# Side-chain substitutions in a minibinder against glutamine cyclotransferase

The target was glutamine cyclotransferase from Paramecium.

Target sequence: MYLIFISLLFLSLCQDPTVFKASDKVSFIIKDKIQRPADLLFFTEGLSFFSDDVLLESTGLYGDSEIHYINNVFDKKKIELKLRQPIGKQYFGEGCSKIKNKNGKDEIYMLTWKERKAFQLDSNLQLVQELEIPGEIQEGWGMTSYRNNDGDAMLLISDGTNRLYHVDPSDFKVKKTVSVRLGNGEALNKLNELEIIGDGSVLANIYETPLIAQIDPHDGKLIDVLDFTALIQDVESVKGKGYTDPMFNKVLNGIAYRGGNLILSGKQWPYFYQIELQSQQQS

Starting binder: MSSRDKTIVKILEREDNGYILLRLRVIDPEGESFDLIIMVEDEEELEELIEMMEEKGYEVYWEG

The predicted pose of the binder on its target:
Amino acid sequence: MYLIFISLLFLSLCQDPTVFKASDKVSFIIKDKIQRPADLLFFTEGLSFFSDDVLLESTGLYGDSEIHYINNVFDKKKIELKLRQPIGKQYFGEGCSKIKNKNGKDEIYMLTWKERKAFQLDSNLQLVQELEIPGEIQEGWGMTSYRNNDGDAMLLISDGTNRLYHVDPSDFKVKKTVSVRLGNGEALNKLNELEIIGDGSVLANIYETPLIAQIDPHDGKLIDVLDFTALIQDVESVKGKGYTDPMFNKVLNGIAYRGGNLILSGKQWPYFYQIELQSQQQS
Amino acid sequence: MSSRDKTIVKILEREDNGYILLRLRVIDPEGESFDLIIMVEDEEELEELIEMMEEKGYEVYWEG
């Protein structure tokens, strides 16, 4: 495996040869390959379910960043792009997530990359307020949400370091930070798009790789690393060999999970991939 | 393999809008090609991208 290399612009995961061992214990099936609507290739930075068959997607690139819905995601005849909300041209859009507040209303949060701003939106994707990204968070990368033990909504944010930040949406302040480390004690950097899954662990894209880390978000323990090279190969079978090379920034990014349905995509990929994770038994 | 042709990357267009946008055409040794748009932050990052492509064994050409 030749996925680790330090460079100034490039795959800059640590050069430690033990950094990434893909799981022997978990495999996956591609249950479906879902063509994106309208032949539009978005620079996916955030992906989440809004409801059982509606995705919320936030996208990057200056001048082209937006947040929108993908309606009817599981019906290939009805899948459609809805409520496209551009953000200002000065912002590079990043991760997004939905919560329900204490009154049962939907709130949507969206990060920006370097601009130190986040947005709270309503369910029609209209701006409710601008927020200042907490100073502890180096850059806006990934975001997901969960409910704590008291039933209150929390945000989980990544910034491209090995840290995950637990943010209280009521004041948009960091309440807890965890650091993610490999088995050899080195930092697992480049944590990107995030999604909490059914067992309470978080899946994190590892930027510029086909790998997704599974992490306990409360203590930063690395649980597993999943290898999605097969998705890279499938995209290239359609778009051309080399399309997903990390230097072109068309990488695996974007994780949505709801009710046992796992959806993966990538930056300017033509598909959403519906994934079923499978445990492998060892004798 | 009798052919040792390299992947060719043609830089077809450049636009400066605070960042540099490039349209690239990538042509593999079998002649299959695709186009893509990429953003780099500045001239230094562009030069580093070209170096990375050349280190990977790609031949890079400007077309505009």

All structures and binding effects were computed rather than measured.

## Step 1. F34->E

In the F34->E variant, the predicted interaction with the target was much weaker than in the starting design, the first reference. On binder strand 3, F34 had rested against target loop residues G240, G242 and Y243. With glutamate, the binder could not be placed reliably, suggesting that a charged group was a poor substitute for a ring lying across glycine backbone and tyrosine.

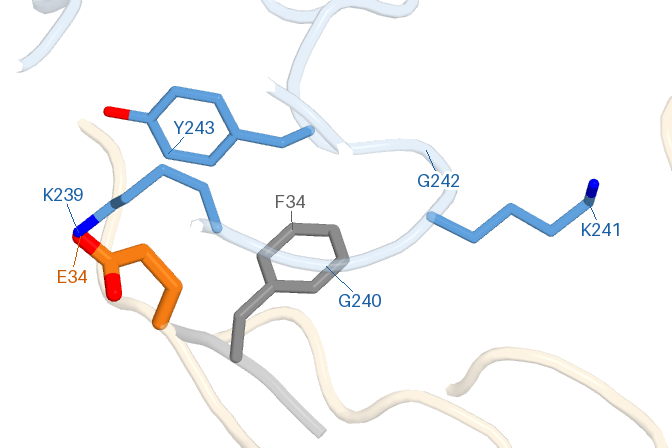
F34->E beside target residues K239 to Y243, with the old side chain gray, the new one orange and the target's residues blue. Only one of the repeated predictions is pictured each time, with dashes for its possible hydrogen bonds; only those that persist from model to model count as bonds in the text.

## Step 2. M52->Q

Swapping in M52->Q left predicted binding about the same, and the reference stood. M52, on binder helix 1, had leaned on target M247, whereas glutamine only grazed it. That packing probably contributed little.

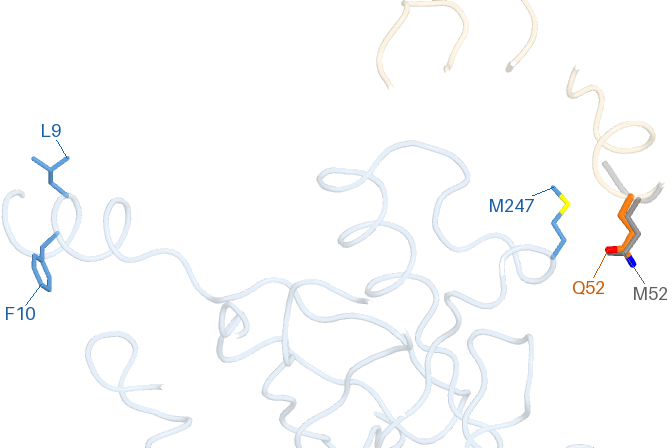
M52->Q with target L9, F10 and M247.

## Step 3. F34->A

With F34->A introduced, predicted affinity fell sharply. Alanine removed the ring that had covered target G240, G242 and Y243, and no dependable bound arrangement emerged. Since alanine added no charge, losing the large side chain appeared sufficient to explain the damage.

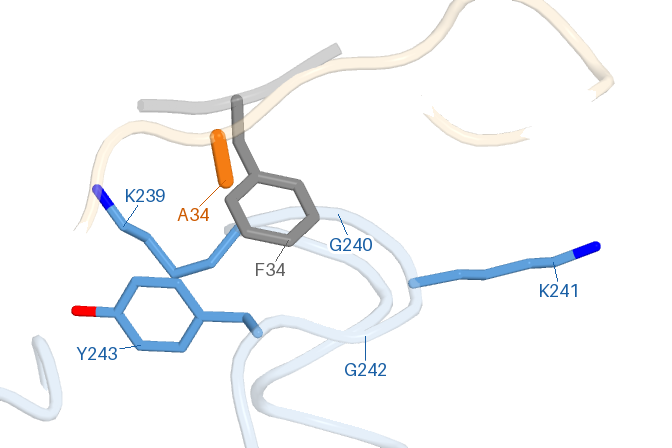
F34->A beside target residues K239 to Y243.

## Step 4. E45->N

What E45->N did to modelled binding was leave it essentially as it was. Neither residue at this position on binder helix 1 made lasting contact with the target, which probably explained why the charge was dispensable. The reference kept E45.

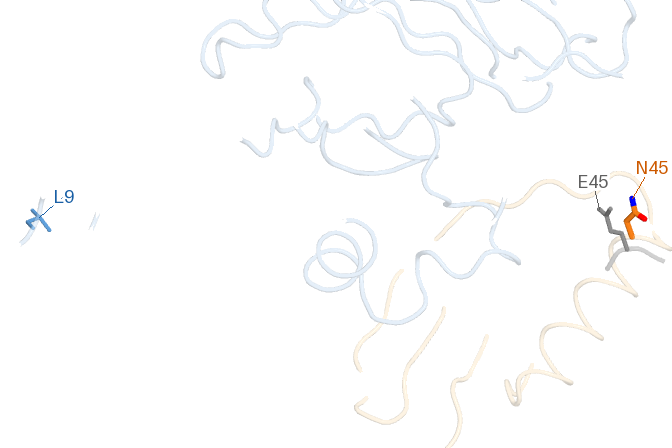
E45->N with target L9.

## Step 5. L36->E

When L36->E was present, the binder's predicted hold loosened greatly. L36, on binder strand 3, had nestled against target Y243 and F248; the variant's placement was uncertain. A carboxylate is costly to remove from water, and these aromatic rings likely offered little compensation.

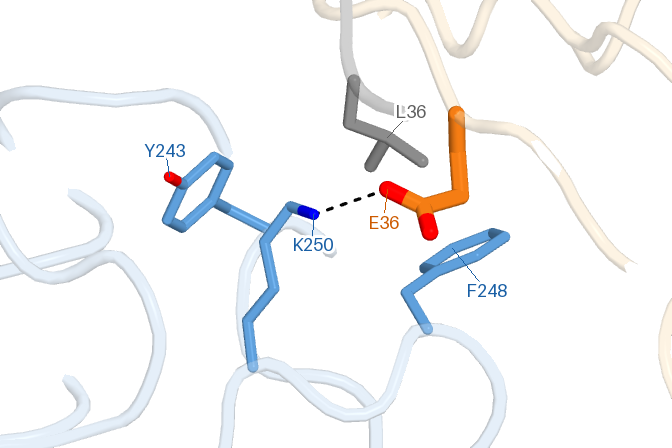
L36->E with target Y243, F248 and K250.

## Step 6. F34->D

Computationally, the binder carrying F34->D bound very unfavorably compared with the reference. No convincing complex formed once short, charged aspartate replaced the ring against target G240, G242 and Y243. Together with glutamate and alanine, this pointed to a need for a broad nonpolar surface.

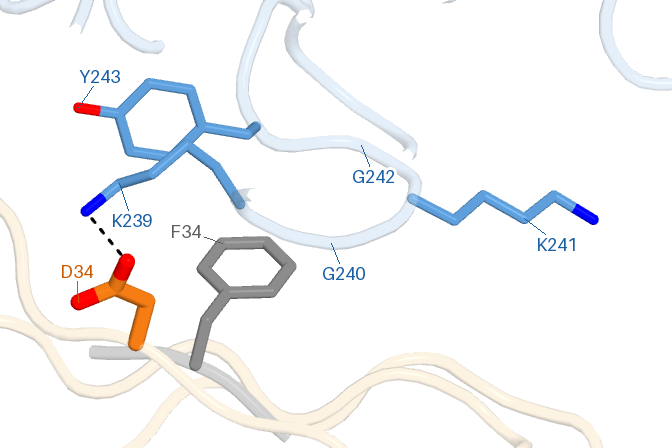
F34->D beside target residues K239 to Y243.

## Step 7. L24->R

In the L24->R variant, the modelled interaction was severely weakened. L24 had reached from binder strand 2 to target F248, and arginine left the binding geometry unresolved. Its length and charge probably disturbed the nonpolar cluster around that ring.

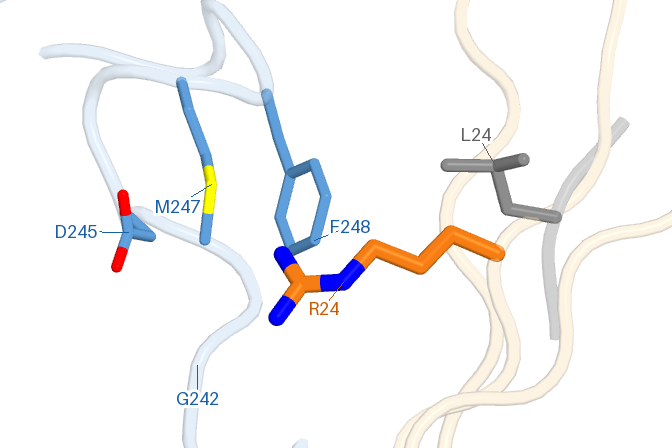
L24->R, overlaid on the reference's pose, with target G242, D245, M247 and F248.

## Step 8. Y19->I

Swapping in Y19->I produced a weaker predicted binder. Y19, in a binder loop, had both packed against target Y62 and hydrogen-bonded to it. Isoleucine retained only the packing, suggesting that the hydroxyl, the aromatic shape or both mattered.

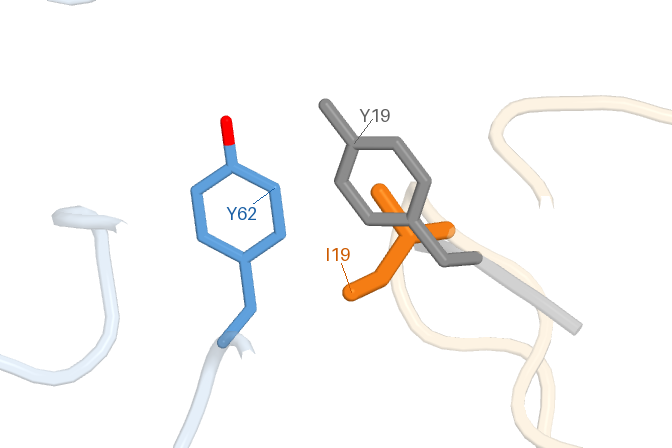
Y19->I with target Y62.

## Step 9. M52->F

With M52->F introduced, computed affinity fell. Methionine had lain against target M247, but the phenylalanine variant could not be positioned with confidence. Because flexible glutamine had been tolerated, the rigid, bulky ring was a plausible cause.

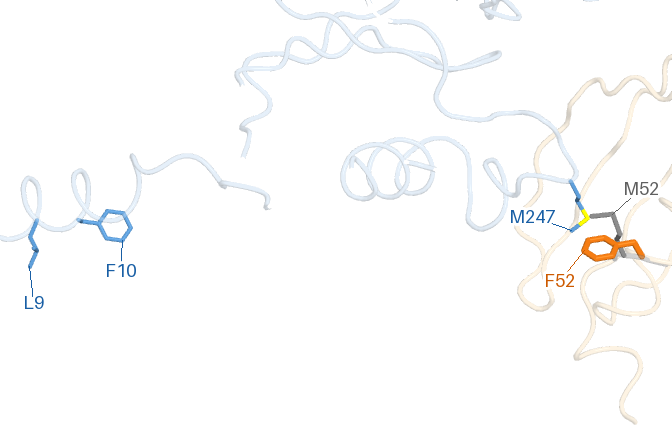
M52->F with target L9, F10 and M247.

## Step 10. I38->V

What I38->V did to predicted binding was strengthen it, and this variant became the reference. Valine on binder strand 3 touched target F248 as isoleucine had, while binder Y19 gained a hydrogen bond to the backbone of target Y62. The smaller side chain may have let the binder settle differently while preserving its nonpolar contact.

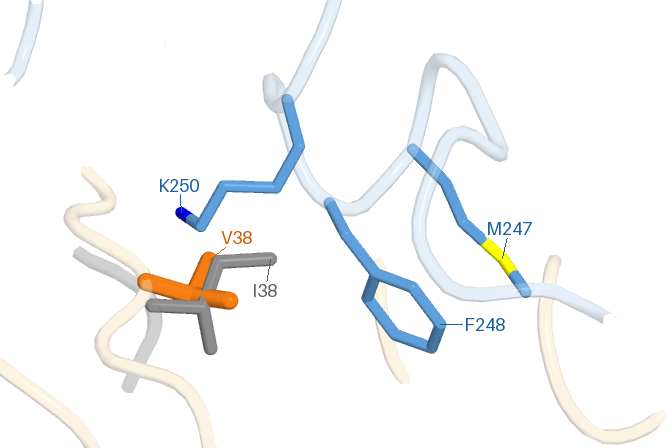
I38->V with target M247, F248 and K250.

## Step 11. M39->Q

Once M39->Q was present, the binder's predicted hold tightened, making I38->V + M39->Q the reference. Methionine on binder strand 3 had contacted target L61, Y62 and F92. Glutamine gave up F92, kept the others and hydrogen-bonded to the Y62 backbone, a plausible source of the gain. Elsewhere, binder F34 picked up contacts with target K241 and G242.

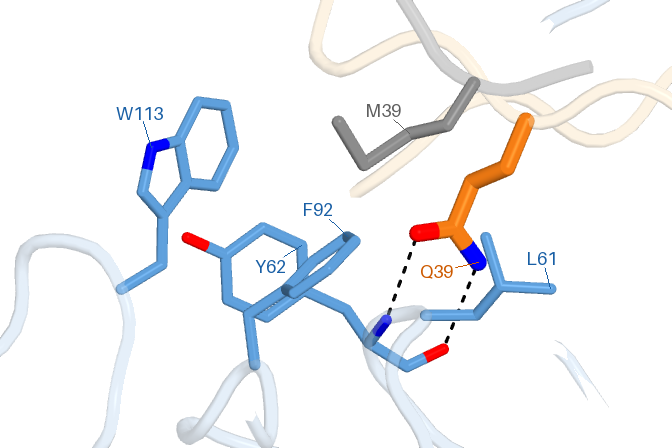
M39->Q with target L61, Y62, F92 and W113.

## Step 12. Q39->R

Computationally, the binder carrying Q39->R bound far less favorably than the reference. Glutamine had fitted against target L61 and Y62 and bonded to the latter's backbone; arginine yielded no trustworthy arrangement. Although it can donate hydrogen bonds, its extra length or charge probably did not suit the site.

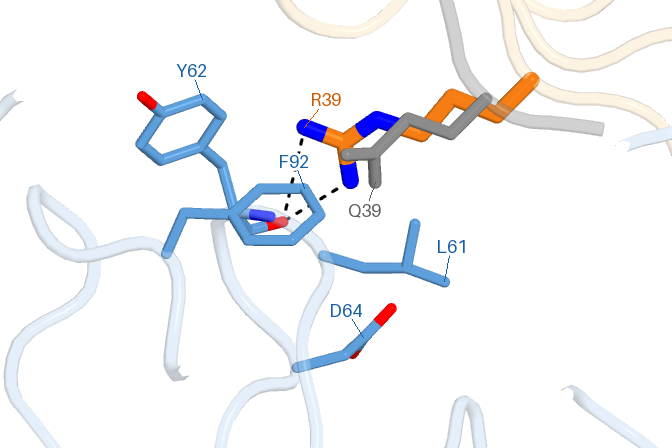
Q39->R with target L61, Y62, D64 and F92.

## Step 13. I37->S

In the I37->S variant, the predicted interaction was strengthened, and the substitution joined the reference. Both residues on binder strand 3 used their backbone to hydrogen-bond to target K250, so that bond did not require isoleucine. Binder K56 gained packing against target D245, but the contacts did not clearly explain the improvement.

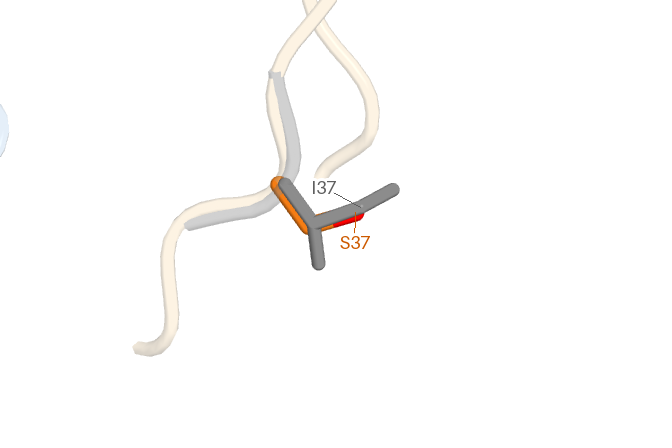
I37->S, with no target residue near enough to be drawn.

## Step 14. E41->Q

Swapping in E41->Q gave a design predicted to bind much like the reference, which kept E41. In a binder loop, glutamate had touched target W113 and formed a salt bridge with target K114. Glutamine lost the bridge, retained W113 and added contact with target Y62. Either the bridge was worth little or the new packing offset its loss.

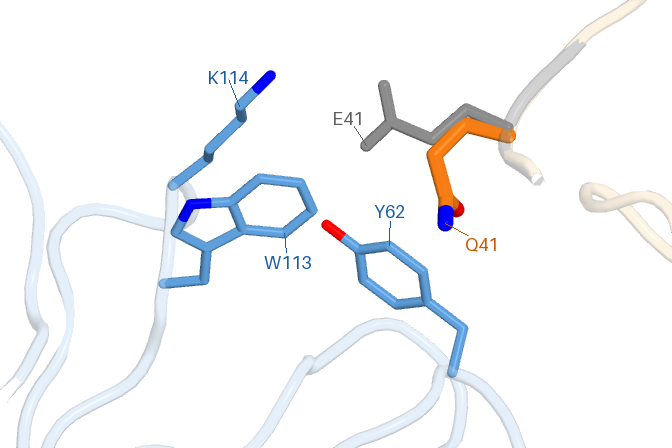
E41->Q with target Y62, W113 and K114.

## Step 15. Q39->E

With Q39->E introduced, predicted affinity dropped steeply. Glutamate preserved the packing against target L61 and Y62 and a hydrogen bond to the Y62 backbone, so the contacts did not explain the drop. Partly burying a negative charge in place of a neutral amide may have been costly.

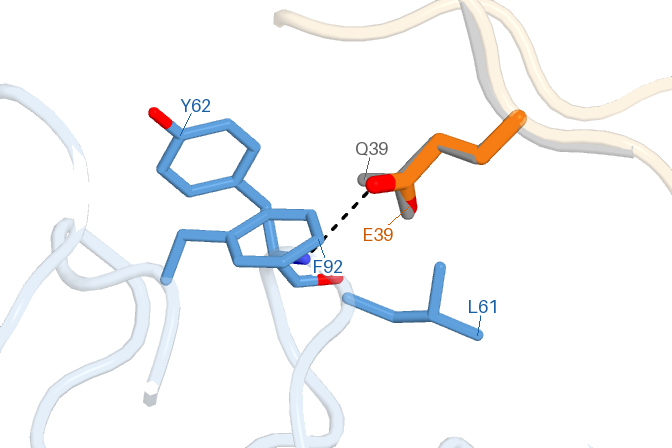
Q39->E with target L61, Y62 and F92, the old binder overlaid on the new pose.

## Step 16. L36->A

What L36->A did to modelled binding was weaken it greatly. Leucine had pressed against target Y243, F248 and K250, whereas alanine only brushed the latter two. Binder F34 exchanged target K239 and K241 for F248, and binder M53 lost F248. Binder K56 and Y58 gained target M247 and F248, respectively, but this rearrangement apparently could not replace leucine's bulk.

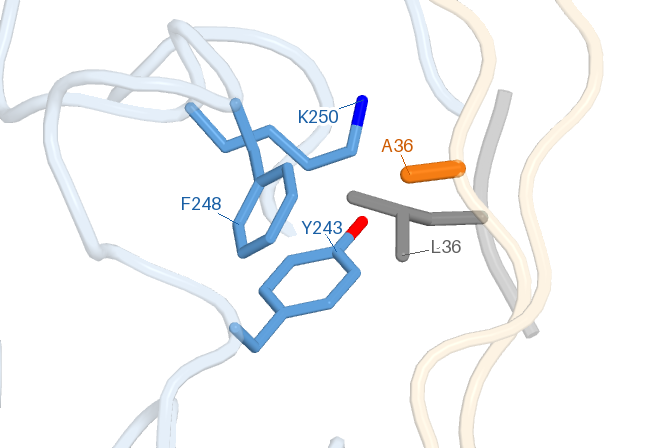
L36->A with target Y243, F248 and K250.

## The resulting design

The best design carried I37->S + I38->V + M39->Q and was predicted to bind far better than the start, with a confidently modelled interface.

Final sequence: MSSRDKTIVKILEREDNGYILLRLRVIDPEGESFDLSVQVEDEEELEELIEMMEEKGYEVYWEG

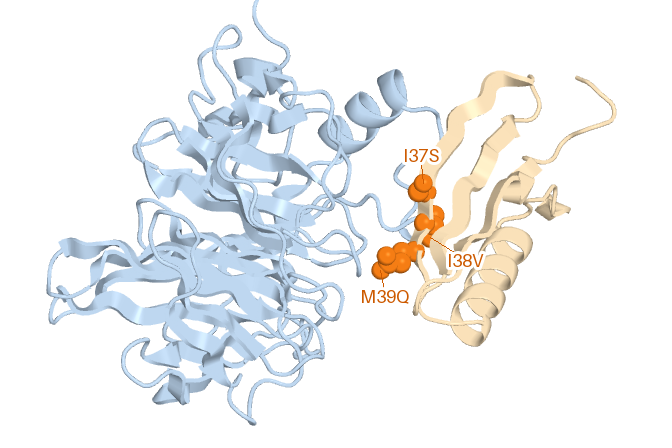
The whole final complex, with the target pale blue, the binder pale orange and side chains differing from the start as orange spheres.

## What this target wanted from a binder

The predictions favored a nonpolar core against target Y243, M247 and F248 and the neighboring glycines. On the binder, this meant an aromatic ring at 34 and leucines at 24 and 36. Binder V26, L49, M53 and Y58 also lined this patch, but went untested. Size preferences were local: valine outperformed isoleucine at 38, as did serine at 37, where the backbone held target K250.

Around target Y62, the predictions favored neutral side chains that could both pack and hydrogen-bond, namely binder Y19 and Q39. Binder positions 41, 45 and 52 each tolerated a neutral amide without benefit. The binder changes to avoid, by these predictions, were arginine at 24, acidic residues or alanine at 34 and 36, either charge at 39, isoleucine at 19 and a bulky ring at 52.